Mutations in a nanobody designed against a DUF2218 domain-containing protein

The starting design was a 122-residue nanobody, modelled with its CDR3 lying along a strand of the target, a DUF2218 domain-containing protein from Alphaproteobacteria. All structures and changes in binding described here were predicted, not measured.

Target sequence: MEVFNVVRWLFDQVTWDGQALLVPATTDSGQVVCKVPRNTIHMLRLYSDAIGREIHLERQRIAEKLAPFLAAKLSQAPNVEVVELFPWEVRD

Starting nanobody: ELQLVESGGGLVQAGGSLTVSCAASGRTSDINYMAWSRQAPGKERELVAGILSSGSTNYADTVKGRFTISRDNAKNTLYLQMNSLKPEDTAMYYCAAIVIPPEDPALTYIYWGQGTQVTVSG

Predicted starting complex, target first:
Amino acid sequence: MEVFNVVRWLFDQVTWDGQALLVPATTDSGQVVCKVPRNTIHMLRLYSDAIGREIHLERQRIAEKLAPFLAAKLSQAPNVEVVELFPWEVRD
Amino acid sequence: ELQLVESGGGLVQAGGSLTVSCAASGRTSDINYMAWSRQAPGKERELVAGILSSGSTNYADTVKGRFTISRDNAKNTLYLQMNSLKPEDTAMYYCAAIVIPPEDPALTYIYWGQGTQVTVSG
């Protein structure tokens, strides 16, 4: 059995709200927003010390690095409108 | 395209060990992340373990300390070593690959294999 999904990321619409990165995407089920808190971002080696201003400036690049983890999580729960990525789900 | 074929499943006694394998063929150079997921009868598919192309690994809490994911890049083969197996580990185990095509990096594709059955008798 072969099942695959496609995720289209809206990387130019990524925002930082001061506590979490909000990464919008479109899946087969519709629109979803992926929420990535600061603690999860700090699991990326390049951003382990990143402060809010650095996260905001690098928001698209951070989202691009996290896309594989976000896609894996979305594949487990395809009908959600919001998903959160936790620190233990990322290793860099 | 990309094809994933799992093997190595079977019947094993509780407390025992088993290794499942996933052979990847085709367009394997764009794989960013590979994972094992499992689905028991009547339950949703759940992530078990994953490995980045860098070698970094992650595990579900329910399998930490018992399962080990690894990848042989020369053979394009993903492994899951399962120790201290419990009846609750009984499931169809699926290999997944996450691909970001270089021609459109805003897209992510998820490919699945057909699965291999692991049955743990108590």

Numbering is sequential along each chain and follows no antibody scheme. Binder Ala106, Thr108 and Ile110 made backbone hydrogen bonds with target Trp9, Val7 and Asn5, respectively. Binder Tyr33, Leu52, Ile98 and Ile100 covered the target helix around Pro68 to Ala72, while the framework met target Gln76 and CDR2 reached target Arg91. Each round mutated the best binder so far, called the reference.

For the Tyr33Arg + Ser56Asp + Leu107Tyr variant of round 1, predicted binding deteriorated. Tyr107 added a hydrogen bond to target Arg8, but Arg33 lost the tyrosine's contact with target Ala72, and Asp56 only grazed target Arg91 and Asp92. Poorer packing may have outweighed the new bond.

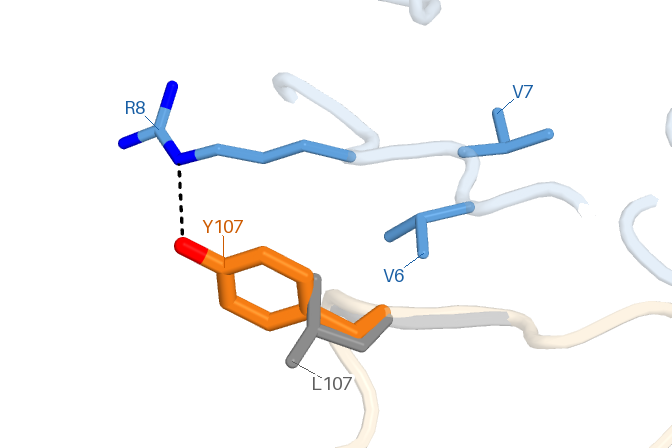
Leu107Tyr beside target Val6, Val7 and Arg8, with the old side chain gray, the new one orange and target residues blue. In every panel, a dashed line is a polar contact in that particular model; the description keeps to bonds found in a majority of the models.

As far as modelled binding went, Thr57Lys + Ile100Met + Thr108Ser in round 2 was highly beneficial. Met100 reached target Ala67 as well as Pro68. Ser108 kept the hydrogen bonds to target Val7 and Trp9 but no longer touched Ala71, while position 57 lost its backbone bond to target Arg91. A longer side chain at 100 and a smaller one at 108 may have fitted the helix better, although no mutation could be credited alone. All three were carried forward.

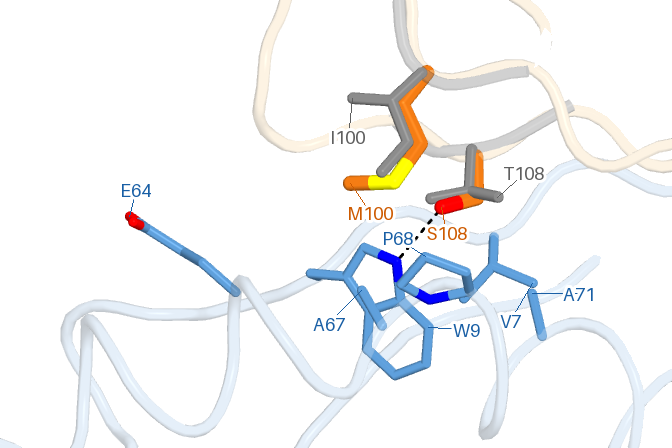
Thr108Ser and Ile100Met with target Val7, Trp9, Ala67, Pro68 and Ala71.

In round 3, the Ser56Gly + Met100Ile + Ser108Met variant's predicted affinity was far lower than that of the reference. Gly56 made no lasting contact, and Ile100 merely brushed target Pro68. Met108 lay against target Trp9, Ala67 and Pro68, but this packing apparently could not offset the losses, which included the serine's hydrogen bond to Trp9.

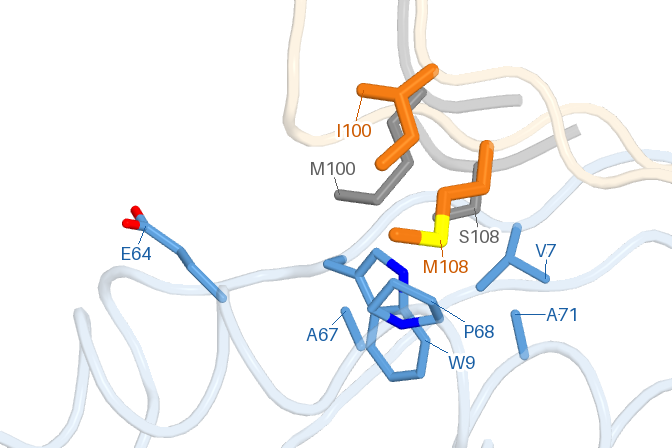
Ser108Met and Met100Ile with target Trp9, Ala67 and Pro68.

Our model estimated that Ile110Trp, in round 4, greatly diminished binding. The indole retained the contacts with target Ala71 and Ser75 and spread over Asn5, Val6 and Val7. However, binder Arg45 lost target Gln76 and binder Ile98 lost target Pro68, suggesting that the bulky ring shifted the nanobody on the helix.

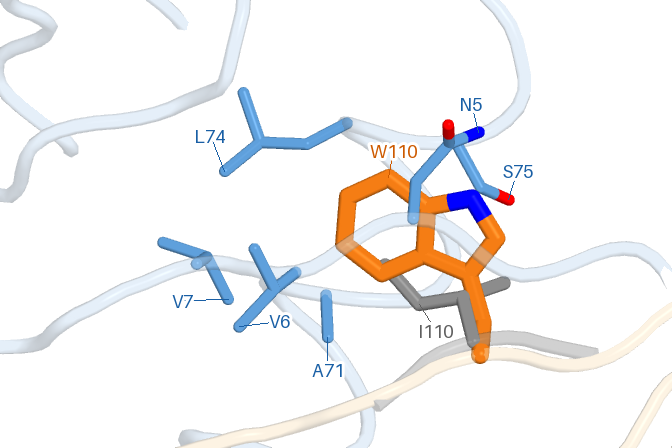
Ile110Trp among target Asn5, Val6, Val7, Ala71 and Ser75.

In the presence of Ser108Ile, in round 5, computed binding appeared sharply diminished. No reliable bound arrangement emerged, so new contacts could not be assessed. Isoleucine lacks the hydroxyl that bonded to target Trp9, and its branched side chain may have crowded the space between strand and helix.

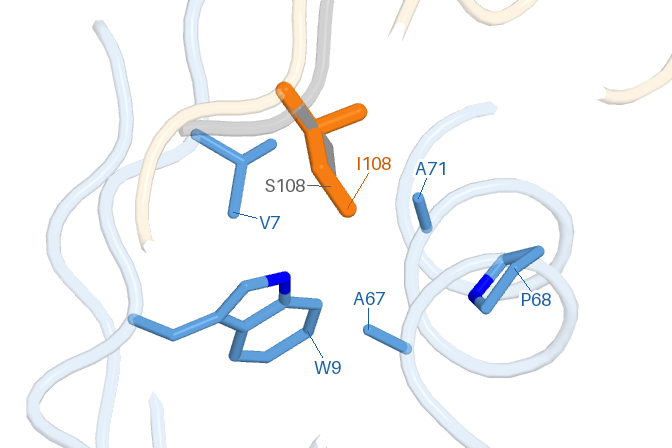
Ser108Ile with target Val7, Trp9, Ala67 and Ala71.

For the Ile98Tyr variant of round 6, binding was predicted to improve. Tyrosine gave up target Pro68, stayed against Ala71 and Ala72, and added a hydrogen bond to Ser75. Its ring plausibly suited the alanine surface while placing a hydroxyl at the polar end of that patch. Binder Met100 also gained target Phe11, although binder Ile110 and Trp112 lost some packing. Tyr98 joined the reference.

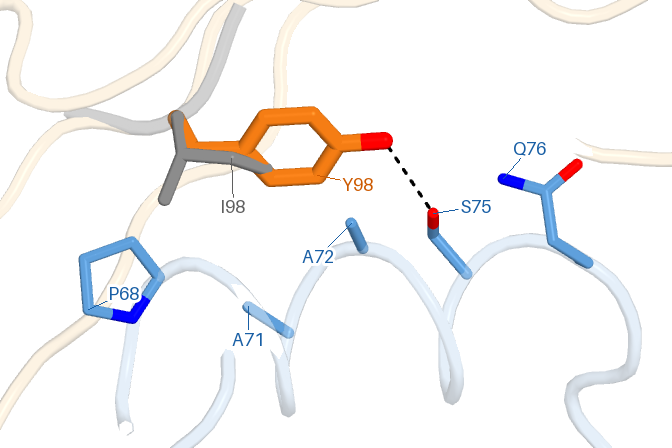
Ile98Tyr with target Pro68, Ala71, Ala72 and Ser75.

In round 7, Leu52Tyr + Tyr98Ile + Ala106Phe was strongly detrimental to predicted binding. Tyr52 added target Pro68 and Phe106 added target Phe11, but the reversion at 98 removed the hydrogen bond to target Ser75. Binder Tyr33 also lost target Pro68 and Phe69, perhaps displaced by the larger residue at 52.

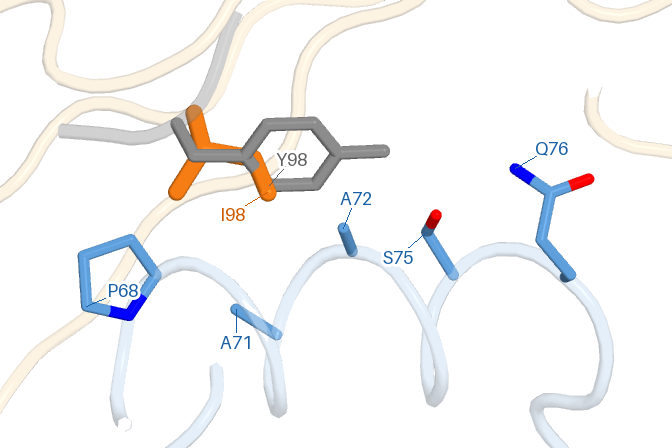
Tyr98Ile with target Ala71, Ala72 and Ser75.

The Tyr109Ile variant of round 8 had a lower expected affinity than the reference. Tyrosine had rested on target Val6, whereas isoleucine only skimmed Asn5, so the ring's reach across the strand probably mattered. Farther away, binder Asn58 lost its hold on target Glu89, Val90 and Arg91, and binder Lys64 approached the like-charged Arg91.

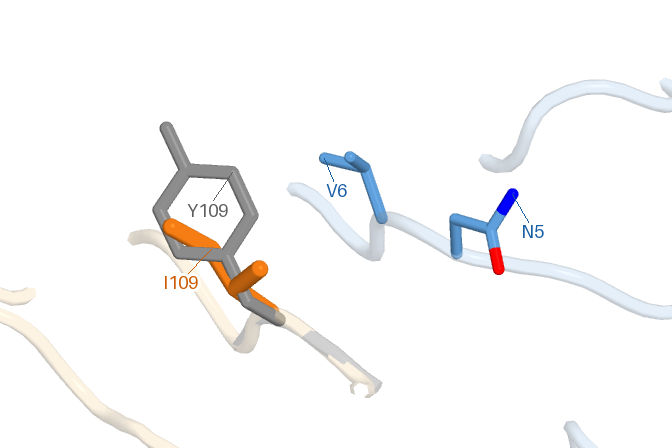
Tyr109Ile beside target Asn5 and Val6.

In round 9, our model estimated that Tyr33Arg + Met100Ile + Ser108Met weakened binding greatly. Arg33 preserved the tyrosine's helix contacts, but Ile100 lost target Phe11, Ala67 and Pro68. Met108 touched the helix while giving up the hydrogen bond to target Trp9. This resembled round 3, though neither round separated the effects of positions 100 and 108.

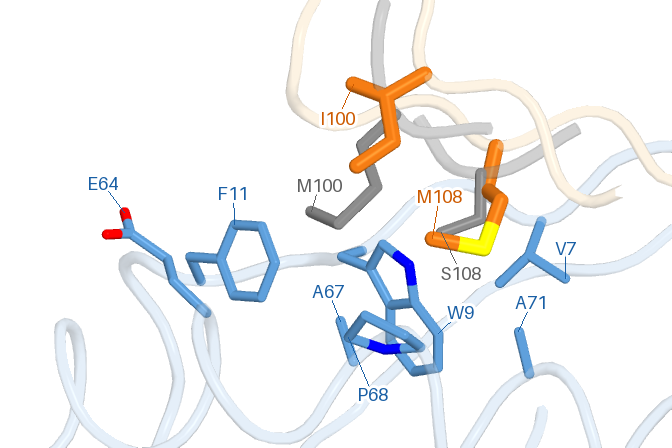
Ser108Met and Met100Ile with target Trp9, Phe11, Ala67 and Pro68.

With Tyr59Asn + Ser108Ala + Ile110Tyr present in round 10, modelled binding appeared much reduced, and the nanobody could not be placed with confidence. In the reference, Tyr59 had contacted target Asp92, Ser108 had bonded to target Trp9, and Ile110 had fitted against target Phe4, Asn5 and Ser75. Disturbance at any of these sites could have contributed.

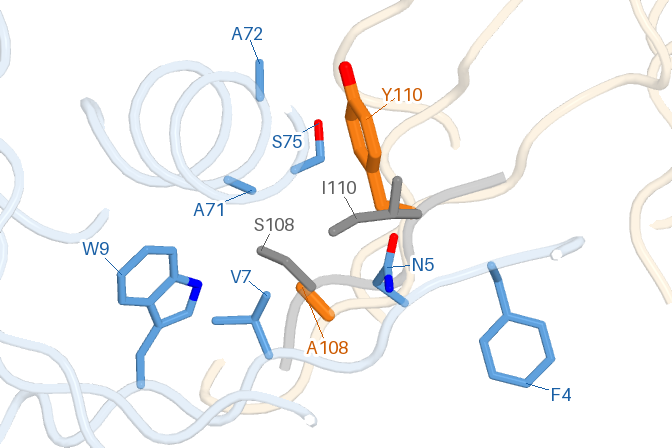
Ile110Tyr and Ser108Ala with target Phe4, Asn5, Trp9 and Ser75.

For the Asn58Glu variant of round 11, predicted binding deteriorated sharply. Asparagine had lain against target Glu89, Val90 and Arg91; glutamate touched Phe69 instead, possibly repelled by the acidic Glu89 and Asp92. Binder Ser56 gained a hydrogen bond to target Asp92, but binder Tyr59 lost its own, and binder Ile110 and Trp112 left target Ser75.

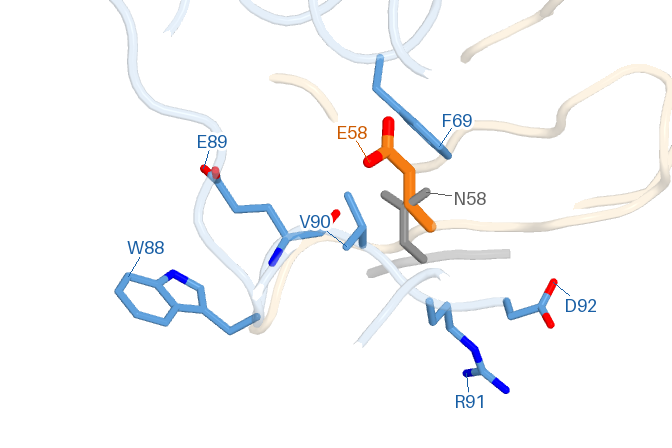
Asn58Glu with target Phe69, Glu89, Val90, Arg91 and Asp92.

As far as computed binding went, Asn58Lys in round 12 was highly detrimental. Lysine formed a salt bridge with target Asp92 and a hydrogen bond to the Val90 backbone, while contact with Glu89 and the bond from binder Tyr59 to Asp92 disappeared. These contacts did not readily explain so large a decline, although both charged replacements at 58 cost that same Tyr59 bond.

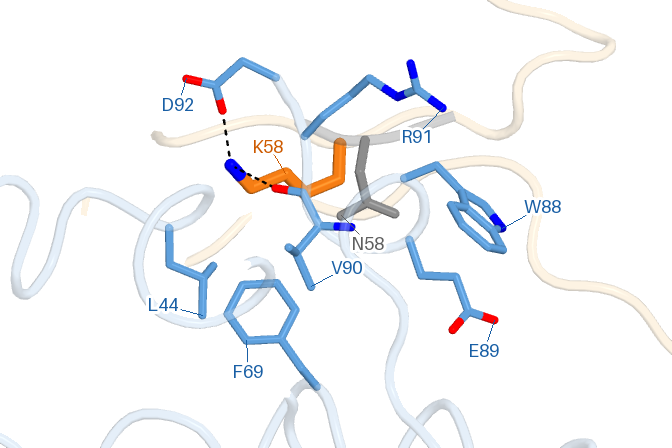
Asn58Lys with target Phe69, Glu89, Val90, Arg91 and Asp92.

In round 13, the Asn32Tyr variant's modelled affinity was far below the reference's. Tyrosine settled against target Pro68, which asparagine had scarcely reached, but binder Tyr33 lost target Phe69 and binder Asn58 lost target Glu89 and Val90. The local gain seemingly came at the expense of the wider fit.

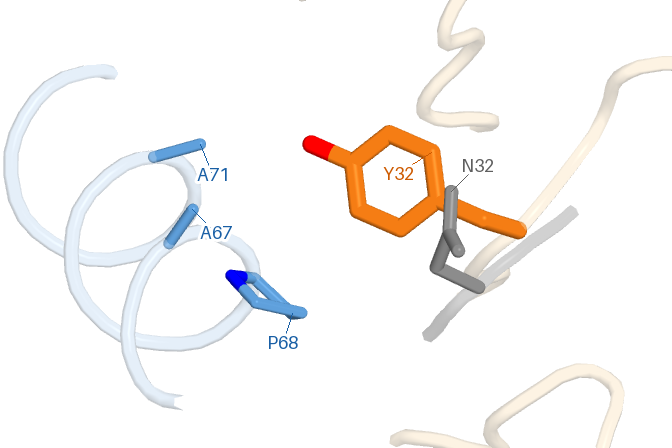
Asn32Tyr near target Ala67, Pro68 and Ala71.

Our model estimated that Ile110Ser, in round 14, diminished binding. Serine kept the backbone hydrogen bond with target Asn5 but lost the packing against Phe4, Asn5 and Ser75. Binder Tyr109 and Tyr111 picked up target Phe4, apparently without fully replacing the isoleucine's nonpolar surface.

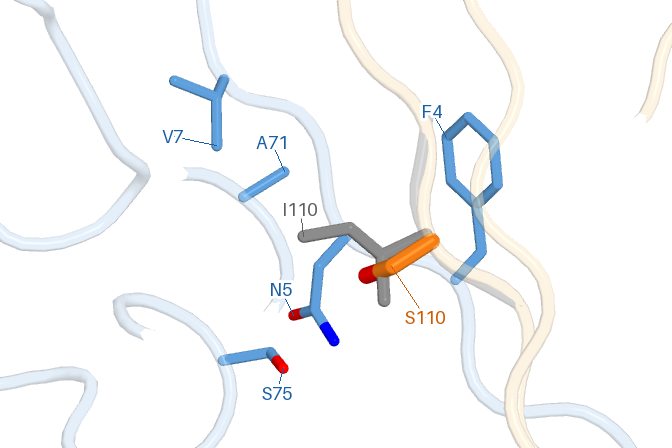
Ile110Ser with target Phe4, Asn5 and Ser75.

In the presence of Tyr33Phe + Lys57Thr + Ser108Ala, in round 15, predicted binding appeared greatly diminished, with no dependable model of the complex. Lys57 had made only glancing contact, whereas Tyr33 had covered the target helix and Ser108 had bonded to target Trp9. Losing the serine hydroxyl, as in round 10, was a plausible cause but was not isolated.

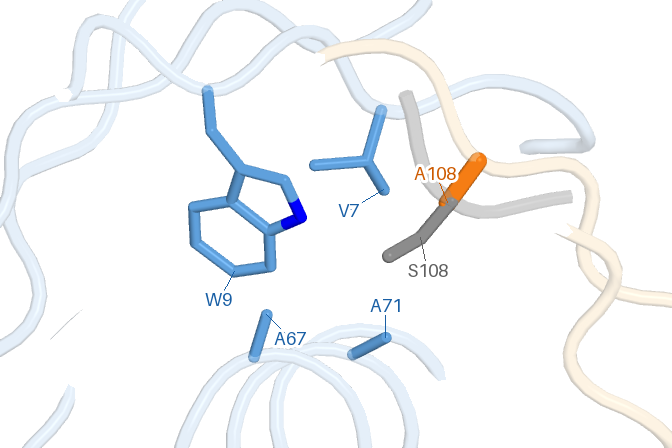
Ser108Ala with target Val7, Trp9, Ala67 and Ala71.

For the Ile110Leu variant of round 16, computed binding deteriorated severely, and the nanobody's placement was uncertain. Leucine matches isoleucine in size but branches farther from the backbone. The fit against target Phe4, Asn5 and Ser75 may therefore have depended on shape, or on isoleucine's preference for an extended strand.

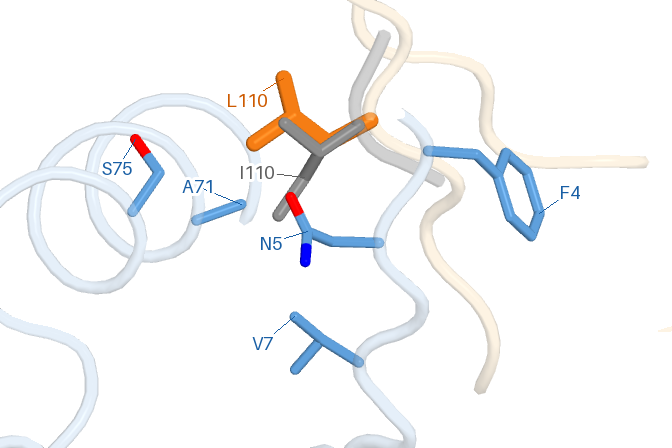
Ile110Leu with target Phe4, Asn5, Val7 and Ser75.

The best design overall came from round 6 and carried Thr57Lys + Ile98Tyr + Ile100Met + Thr108Ser. Its interface was confidently modelled, and its predicted binding was far better than that of the starting design.

Final nanobody: ELQLVESGGGLVQAGGSLTVSCAASGRTSDINYMAWSRQAPGKERELVAGILSSGSKNYADTVKGRFTISRDNAKNTLYLQMNSLKPEDTAMYYCAAYVMPPEDPALSYIYWGQGTQVTVSG

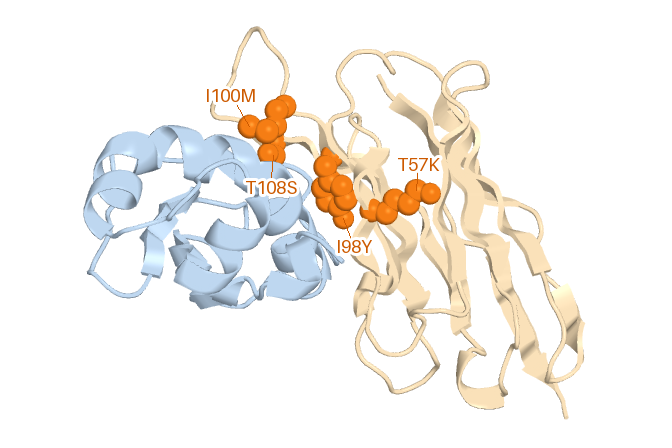
The final complex, with the target pale blue, the binder pale orange and side chains that differ from the start as orange spheres.

The predictions favored a CDR3 whose backbone paired with target Asn5, Val7 and Trp9. Along that stretch they preferred a small hydroxyl-bearing serine at binder position 108 for target Trp9, tyrosine at 109 over target Val6, and isoleucine at 110. On the helix, they favored binder Tyr98 covering target Ala71 and Ala72 and bonding to Ser75. Flexible Met100 and aromatic Tyr33 in the binder also covered this helix, although both were tested only in combinations. Against the target's C-terminal residues, neutral Asn58 in the binder was preferred to either charge.

The predictions argued against a bulky nonpolar residue at binder position 108, a larger, smaller or differently branched one at 110, and tyrosine at 32. Added local contacts often accompanied weaker predicted binding when existing contacts elsewhere were lost.